Student: The target is a peptidase C39 domain-containing protein, or possibly one domain of it: MWIKYNANPVANRVEDCAIRAVAVALDISWEYAFDLIAKNAKEMGNVMHSNAVFGSVLRQHGFKRFIVPNSCPDCYSLIDFCMDNPEGVYVVGLDSHVVAVIDGNYIDTWDSGNEIPIYYWKEIENGI

The starting design is an 88-residue minibinder: QTFRLSSDDPFFLYFSRRERERFLKNAPRFRREVRAGDDPRASPASRRRALEILAAAEASPSAFRSVFNGSENTNTALLFLLLAARRA

The predicted pose of the binder on its target:
Amino acid sequence: MWIKYNANPVANRVEDCAIRAVAVALDISWEYAFDLIAKNAKEMGNVMHSNAVFGSVLRQHGFKRFIVPNSCPDCYSLIDFCMDNPEGVYVVGLDSHVVAVIDGNYIDTWDSGNEIPIYYWKEIENGI
Amino acid sequence: QTFRLSSDDPFFLYFSRRERERFLKNAPRFRREVRAGDDPRASPASRRRALEILAAAEASPSAFRSVFNGSENTNTALLFLLLAARRA
């Protein structure tokens, strides 16, 4: 299901989707997610919204990246992803956007449910 | 990953069977955590809504559906209850 939520405490409309998604997925404040991503951005010499940068924060927190093959024209949506993944913590990459998914709920500031996943990060748990 | 939740129980709109069991087992702890108000991400209104959702979840699946209204405070309460159920 869609849970409309903005982790940004200023509640402004900015392009901070990577920070919002990391904050929700790690269950941390937006400010702390910003600090984690900014630290890795500086060390890597790259911008904070780079897939490599925010992905490195997720990797350090027990996430693994998977590629979603092109599914169109029978497009596999974010809603479909949530229905197939009713348990777990994910950060899903969309076209120019990322969104946290928790137990089949996508947490975003708008309804991104019809957007198409191209990759995802999955939190890896002990126990199969 | 082919498992899908399919149920007429309206609680499964947002919460798995496992999450429901965790709520029922841990309801006193969740109420204490919500009342403590330690999370700066939650407003007083969001905390009140979380207590209403917990009470409805304990009462019946239909009572749970009746408290959902898509408001910002309801959405915030749902997210924090999801996160709490996972930690339980």
């Amino acid at each position: 299901m869609w849970i409309k939520y903005n982790a940004n405490p200023v509640a402004n409309r900015v392009e901070d989707c990577a920070i919002r998604a990391v904050a929700v997925a790690l269950d941390i404040s937006w400010e702390y997610a910003f600090d984690l991503i900014a630290k890795n951005a500086k060390e890597m010499g790259n911008v904070m919204h780079s897939n490599a940068v925010f992905g490195s924060v997720l990797r350090q927190h027990g996430f693994k990246r998977f590629i979603v093959p092109n599914s169109c024209p029978d497009c596999y949506s974010l809603i479909d992803f949530c229905m197939d993944n009713p348990e777990g913590v994910y950060v899903v990459g969309l076209d120019s956007h990322v969104v946290a998914v928790i137990d089949g709920n996508y947490i975003d500031t708008w309804d991104s449910g019809n957007e198409i996943p191209i990759y995802y990060w999955k939190e890896i748990e002990n126990g199969i | 990953q082919t498992f899908r939740l399919s149920s007429d129980d309206p609680f499964f709109l947002y919460f798995s069977r496992r999450e429901r069991e965790r709520f029922l087992k841990n309801a006193p702890r969740f109420r204490r955590e919500v009342r403590a108000g330690d999370d700066p991400r939650a407003s007083p209104a969001s905390r009140r809504r979380a207590l209403e959702i917990l009470a409805a979840a304990e009462a019946s699946p239909s009572a749970f559906r009746s408290v959902f209204n898509g408001s910002e405070n309801t959405n915030t309460a749902l997210l924090f209850l999801l996160l709490a159920a996972r930690r339980a």

Where does it sit?

Tutor: Its helices 1 and 4 lie against strands and loops where the target's hydrophobic Y5, I102 and I107 are bordered by acidic D27, E87, D103 and E123. All the structures and binding outcomes here are computed predictions, not measurements.

Student: Binder R18, in helix 1, forms a salt bridge with target E87, and loop residue R41 forms one with target D27. Would R18K/R41K be expected to hurt binding?

Tutor: Yes, it's predicted to hurt badly, leaving no reliable pose. Lysine keeps the charge, so arginine's reach or hydrogen bonding may matter at one or both positions.

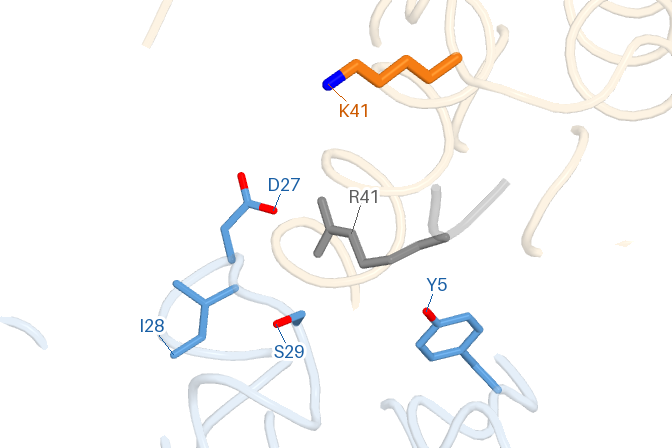
R41K overlaid on the parent's pose near target Y5, D27, I28 and S29, with the old side chain gray, the new one orange and target residues blue. Here and below, any dashes link polar atoms that lie close in one sampled model; a bond that most other predictions lack is treated as absent in the text.

Student: In binder helix 4, N75 rests against target K4 and hydrogen-bonds to its backbone. Suppose R18N/N75W were introduced. What would happen?

Tutor: Binding would probably weaken greatly, and the mutant can't be placed with confidence. Losing the charge at 18 or swapping a small amide for a bulky ring could each be responsible.

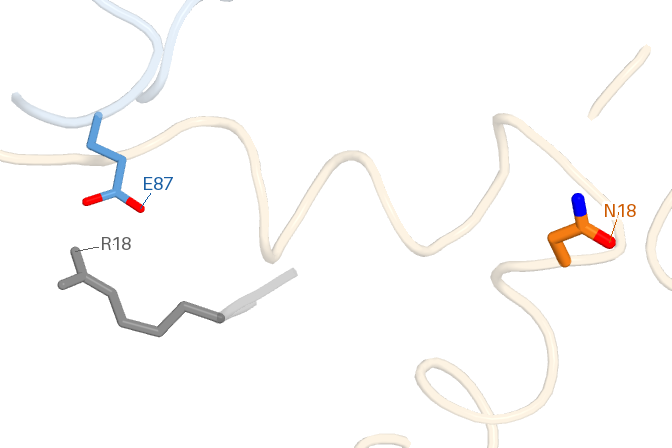
R18N overlaid on the parent's pose beside target E87.

Student: Binder L79, in helix 4, nestles against target Y5 and I107. Good or bad for binding: L79K?

Tutor: Very bad, by prediction. No dependable pose emerges, plausibly because burying a charge against those hydrophobic side chains is costly.

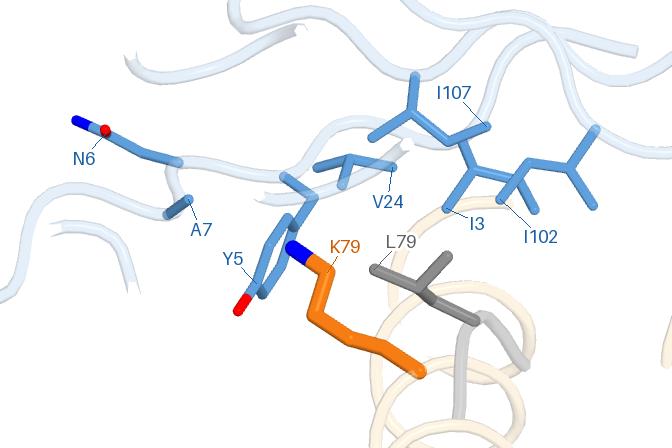
L79K overlaid on the parent's pose among target Y5, I102 and I107.

Student: In binder helix 1, Y14 touches target M1 and I3 and has a backbone hydrogen bond with N105. Claim: Y14F/N75F is a better predicted binder than the parent sequence. Agree or disagree?

Tutor: Disagree; it's predicted to bind far worse, with its placement uncertain. Both mutations remove polar groups. Losing N75's hydrogen bond is a possible cause, but their effects can't be separated.

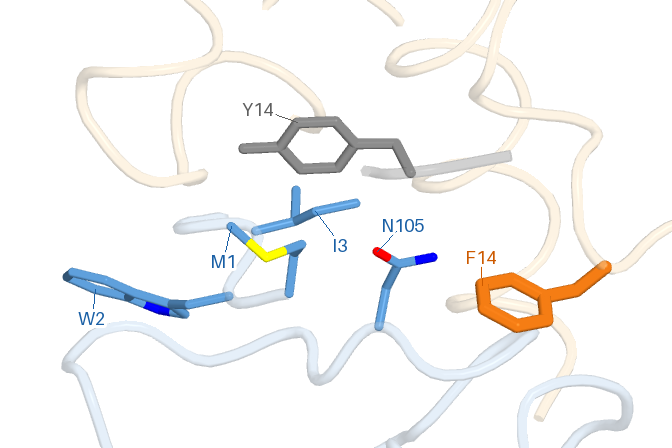
Y14F overlaid on the parent's pose near target M1, I3 and N105.

Student: Binder R86, in helix 4, lies against target G88 and V89 and pairs with D103, E123 and E125. Would R86W hurt?

Tutor: Yes, it's predicted to hurt severely. No convincing pose remains, probably because a neutral, bulky ring can't complement that acidic cluster.

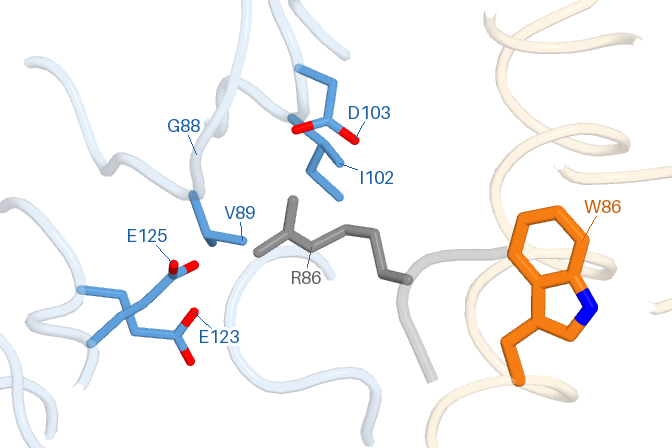
R86W overlaid on the parent's pose near target V89, D103, E123 and E125.

Student: Its neighbor R87 forms a salt bridge with target D27. Suppose R87K were introduced?

Tutor: Probably little change at all, so the parent sequence stays. The pose shifts, lysine only grazes D27, and binder E19 and L83 lose touch with target D103 and I102, respectively. This bridge appears dispensable.

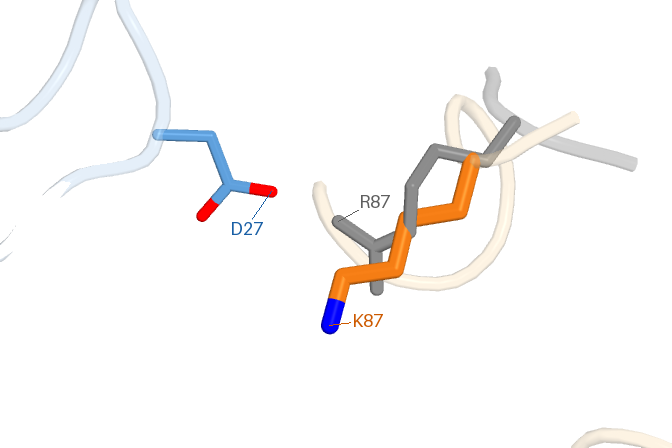
R87K beside target D27.

Student: Binder E19, in helix 1, presses against target D103, while loop residue F68 has no steady contact. Good or bad: E19L/F68L?

Tutor: Good, the prediction says, and this becomes the parent sequence. Both leucines brush target M1, and L19 also grazes N105. The pose shifts: binder Y14 loses its earlier contacts, while F11 meets target I79 and M83, and F12 meets M1. Relieving repulsion between E19 and D103 may help, though neither mutation is tested alone.

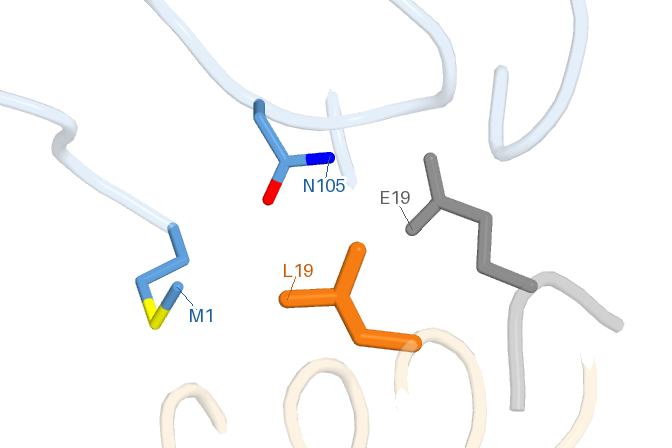
E19L near target M1 and N105, with the old binder overlaid on the new pose.

Student: In binder helix 4, L83 contacts target D27 and I102, and R86 still engages the acidic cluster. Claim: L83R/R86G improves predicted binding. Agree or disagree?

Tutor: Disagree; it should bind far worse. R83 gains a salt bridge with D27, but G86 makes no lasting contact. The new bridge seemingly can't repay the lost ones, and glycine may also loosen the helix.

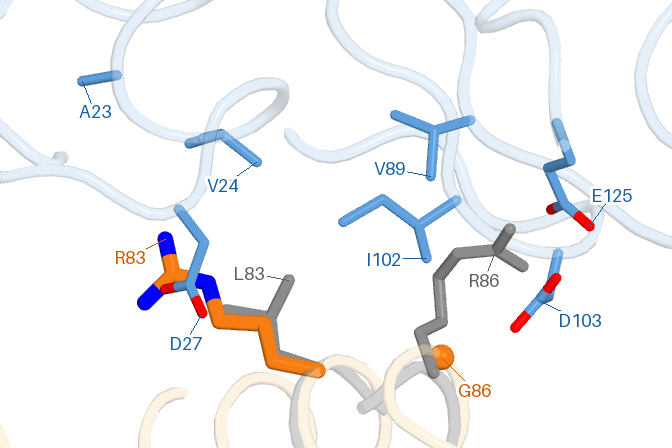
L83R/R86G near target D27, V89, I102, D103 and E125.

Student: Binder A42 sits in a loop, with no regular target contact. Would A42L hurt?

Tutor: No, it's predicted to help, actually, and it joins the parent sequence. L42 makes no steady contact either. Elsewhere, binder F15 gains contact with target P86, and R41 loses a hydrogen bond to the backbone of target I28. The benefit may be indirect.

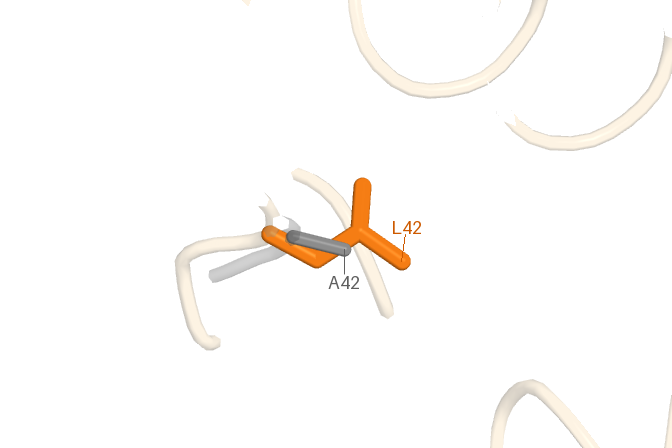
A42L, with no target residue near enough to draw.

Student: Binder Y14 now touches target M83, and L79 still meets Y5 and I107. Suppose Y14W/L79P were introduced?

Tutor: Binding would probably weaken sharply, with no trustworthy pose. Proline likely disrupts helix 4 and its hydrophobic packing, although the tryptophan could contribute.

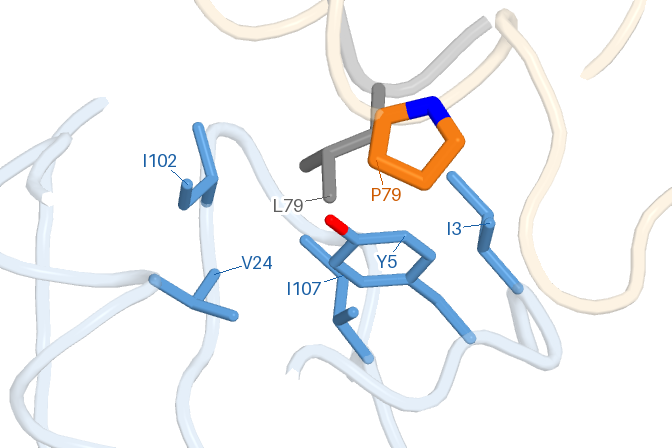
L79P near target Y5, I102 and I107.

Student: Binder R41 still pairs with target D27. Good or bad: R41K alone?

Tutor: Neither good nor bad in the prediction, so R41 stays. Lysine preserves the salt bridge. That points to R18K as the trouble in R18K/R41K, although the parent sequence has since changed.

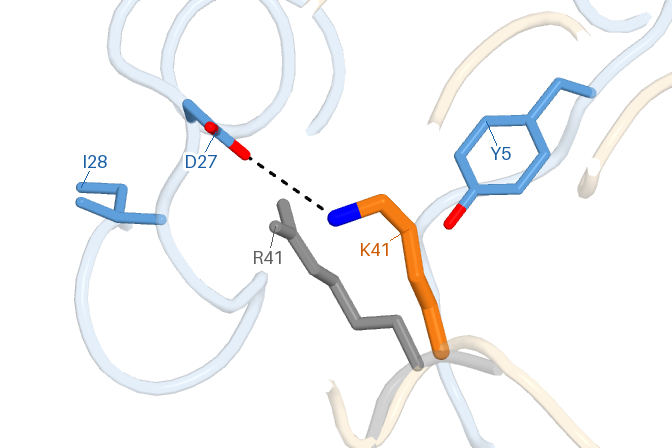
R41K near target Y5, D27 and I28.

Student: Back to binder L83, against target D27 and I102. Claim: L83Y is a better predicted binder. Agree or disagree?

Tutor: Disagree; it's computed to be about equal, and L83 stays. Tyrosine keeps those contacts and hydrogen-bonds to the backbone of target V24, while binder R41 regains its bond to I28. There seems to be room for a ring, but extra hydrogen bonds needn't bring a gain.

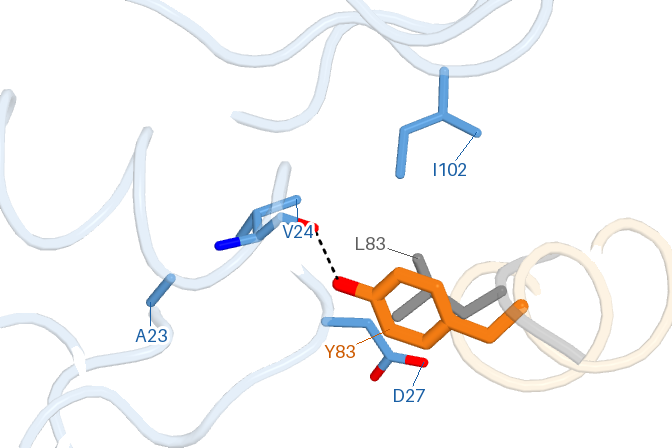
L83Y among target A23, V24, D27 and I102.

Student: Binder F30, in helix 1, has no consistent partner on the target. Would F30L hurt?

Tutor: No, it's expected to help, and it's carried forward. L30 has no such partner either, so the contacts don't explain the gain.

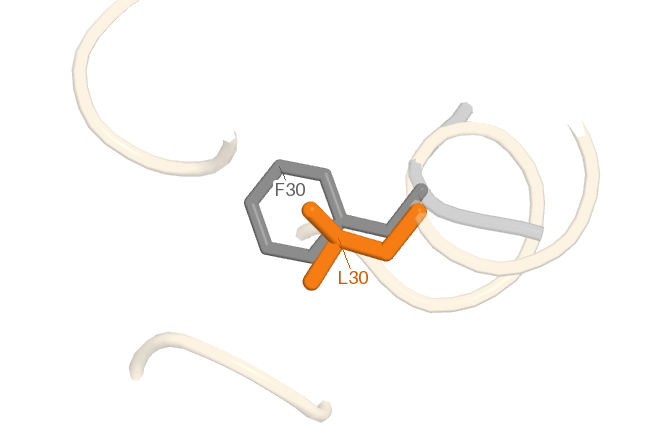
F30L, with no target residue close enough to show.

Student: In binder helix 1, R22 forms a salt bridge with target D103. Binder N75 touches target I3 and bonds to K4's backbone. Suppose R22N/N75E were introduced?

Tutor: Binding would probably weaken a great deal. N22 hardly reaches D103, E75 touches K4 without the hydrogen bond, and binder T76 loses target Y5. Glutamate can't donate a hydrogen bond as asparagine can, which may matter, but R22's bridge goes too.

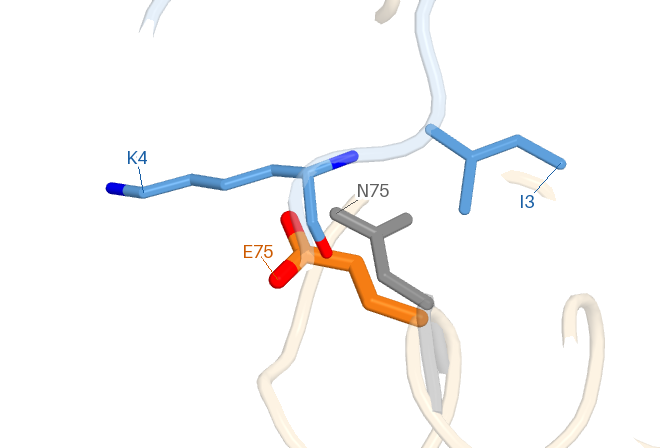
N75E beside target I3 and K4.

Student: In binder helix 1, F11 contacts target M1, I79, C82 and M83, and Y14 leans on M83. Good or bad: F11V/Y14V?

Tutor: Good, as modelled, and both enter the parent sequence. V11 only skims I79 and M83, while V14 keeps M83. Binder F15 trades target G104 for I79. Binder R18 gives up its bonds to target P86 and E87 to rest on M83 and hydrogen-bond to its backbone. Smaller side chains may let their neighbors settle onto this patch.

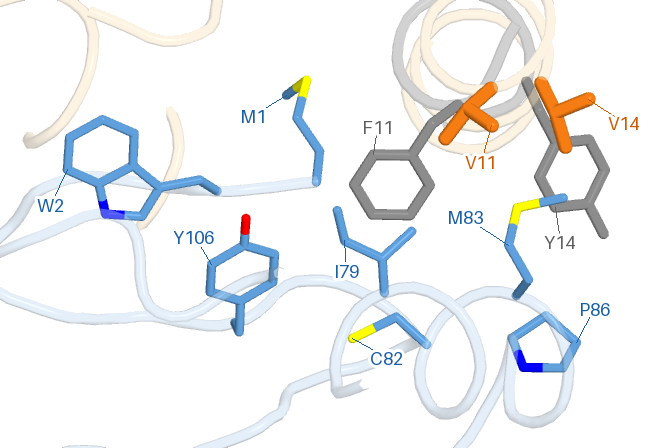
F11V/Y14V near target M1, I79, C82, M83 and P86.

Student: Binder R22 now bonds to target P86's backbone as well as pairing with D103. Claim: R22I improves predicted binding. Agree or disagree?

Tutor: Disagree; it's predicted to be about equal, so R22 stays. Isoleucine lies against D103 without either polar bond, and binder F3 loses target M1. Packing may suffice here, which casts suspicion on N75E in R22N/N75E without proving it.

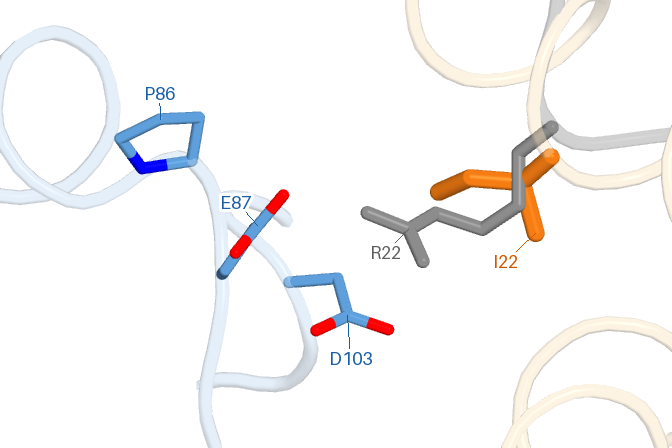
R22I near target P86, E87 and D103.

Student: Which mutant ranks best overall?

Tutor: F11V/Y14V/E19L/F30L/A42L/F68L, which has a confidently modelled interface and is predicted to bind far better than the start: QTFRLSSDDPVFLVFSRRLRERFLKNAPRLRREVRAGDDPRLSPASRRRALEILAAAEASPSAFRSVLNGSENTNTALLFLLLAARRA

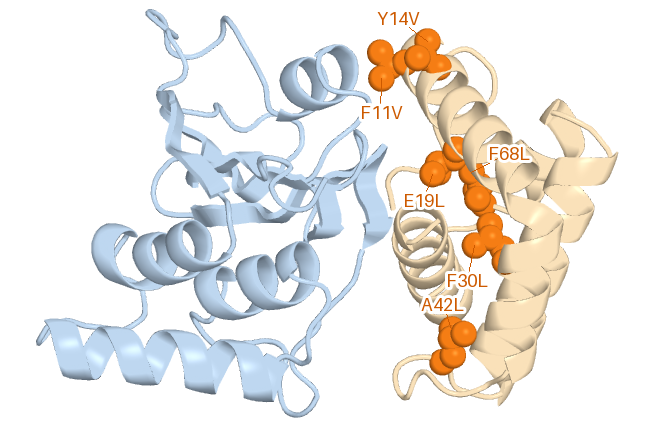
The final complex, with the target pale blue, the binder pale orange and side chains that differ from the start as orange spheres.

Student: So what does this target want from a binder?

Tutor: On helix 4, the predictions favor hydrophobic L79 against target Y5 and I107, and positively charged R86 against target D103 and E123. Single mutations support both. They also seem to favor N75 for bonding to target K4's backbone, and R18, which ends up bonding to the backbone of target C82 and M83, though that evidence comes from double mutants.

On helix 1, they favor a nonpolar face toward target M1, I79 and M83, with valines at 11 and 14, taken together, beside F15 and L19. Leucines at binder 30 and 42 are favored without steady contact, and L68 in company with L19. There is some freedom elsewhere: binder 41 and 87 accept lysine, 83 tyrosine and 22 isoleucine.

The predictions argue against lysine at binder 79 and against giving up R86. Less certainly, they disfavor proline or glycine in helix 4, bulky or acidic residues at 75, replacing R18, and an acid at 19 beside target D103.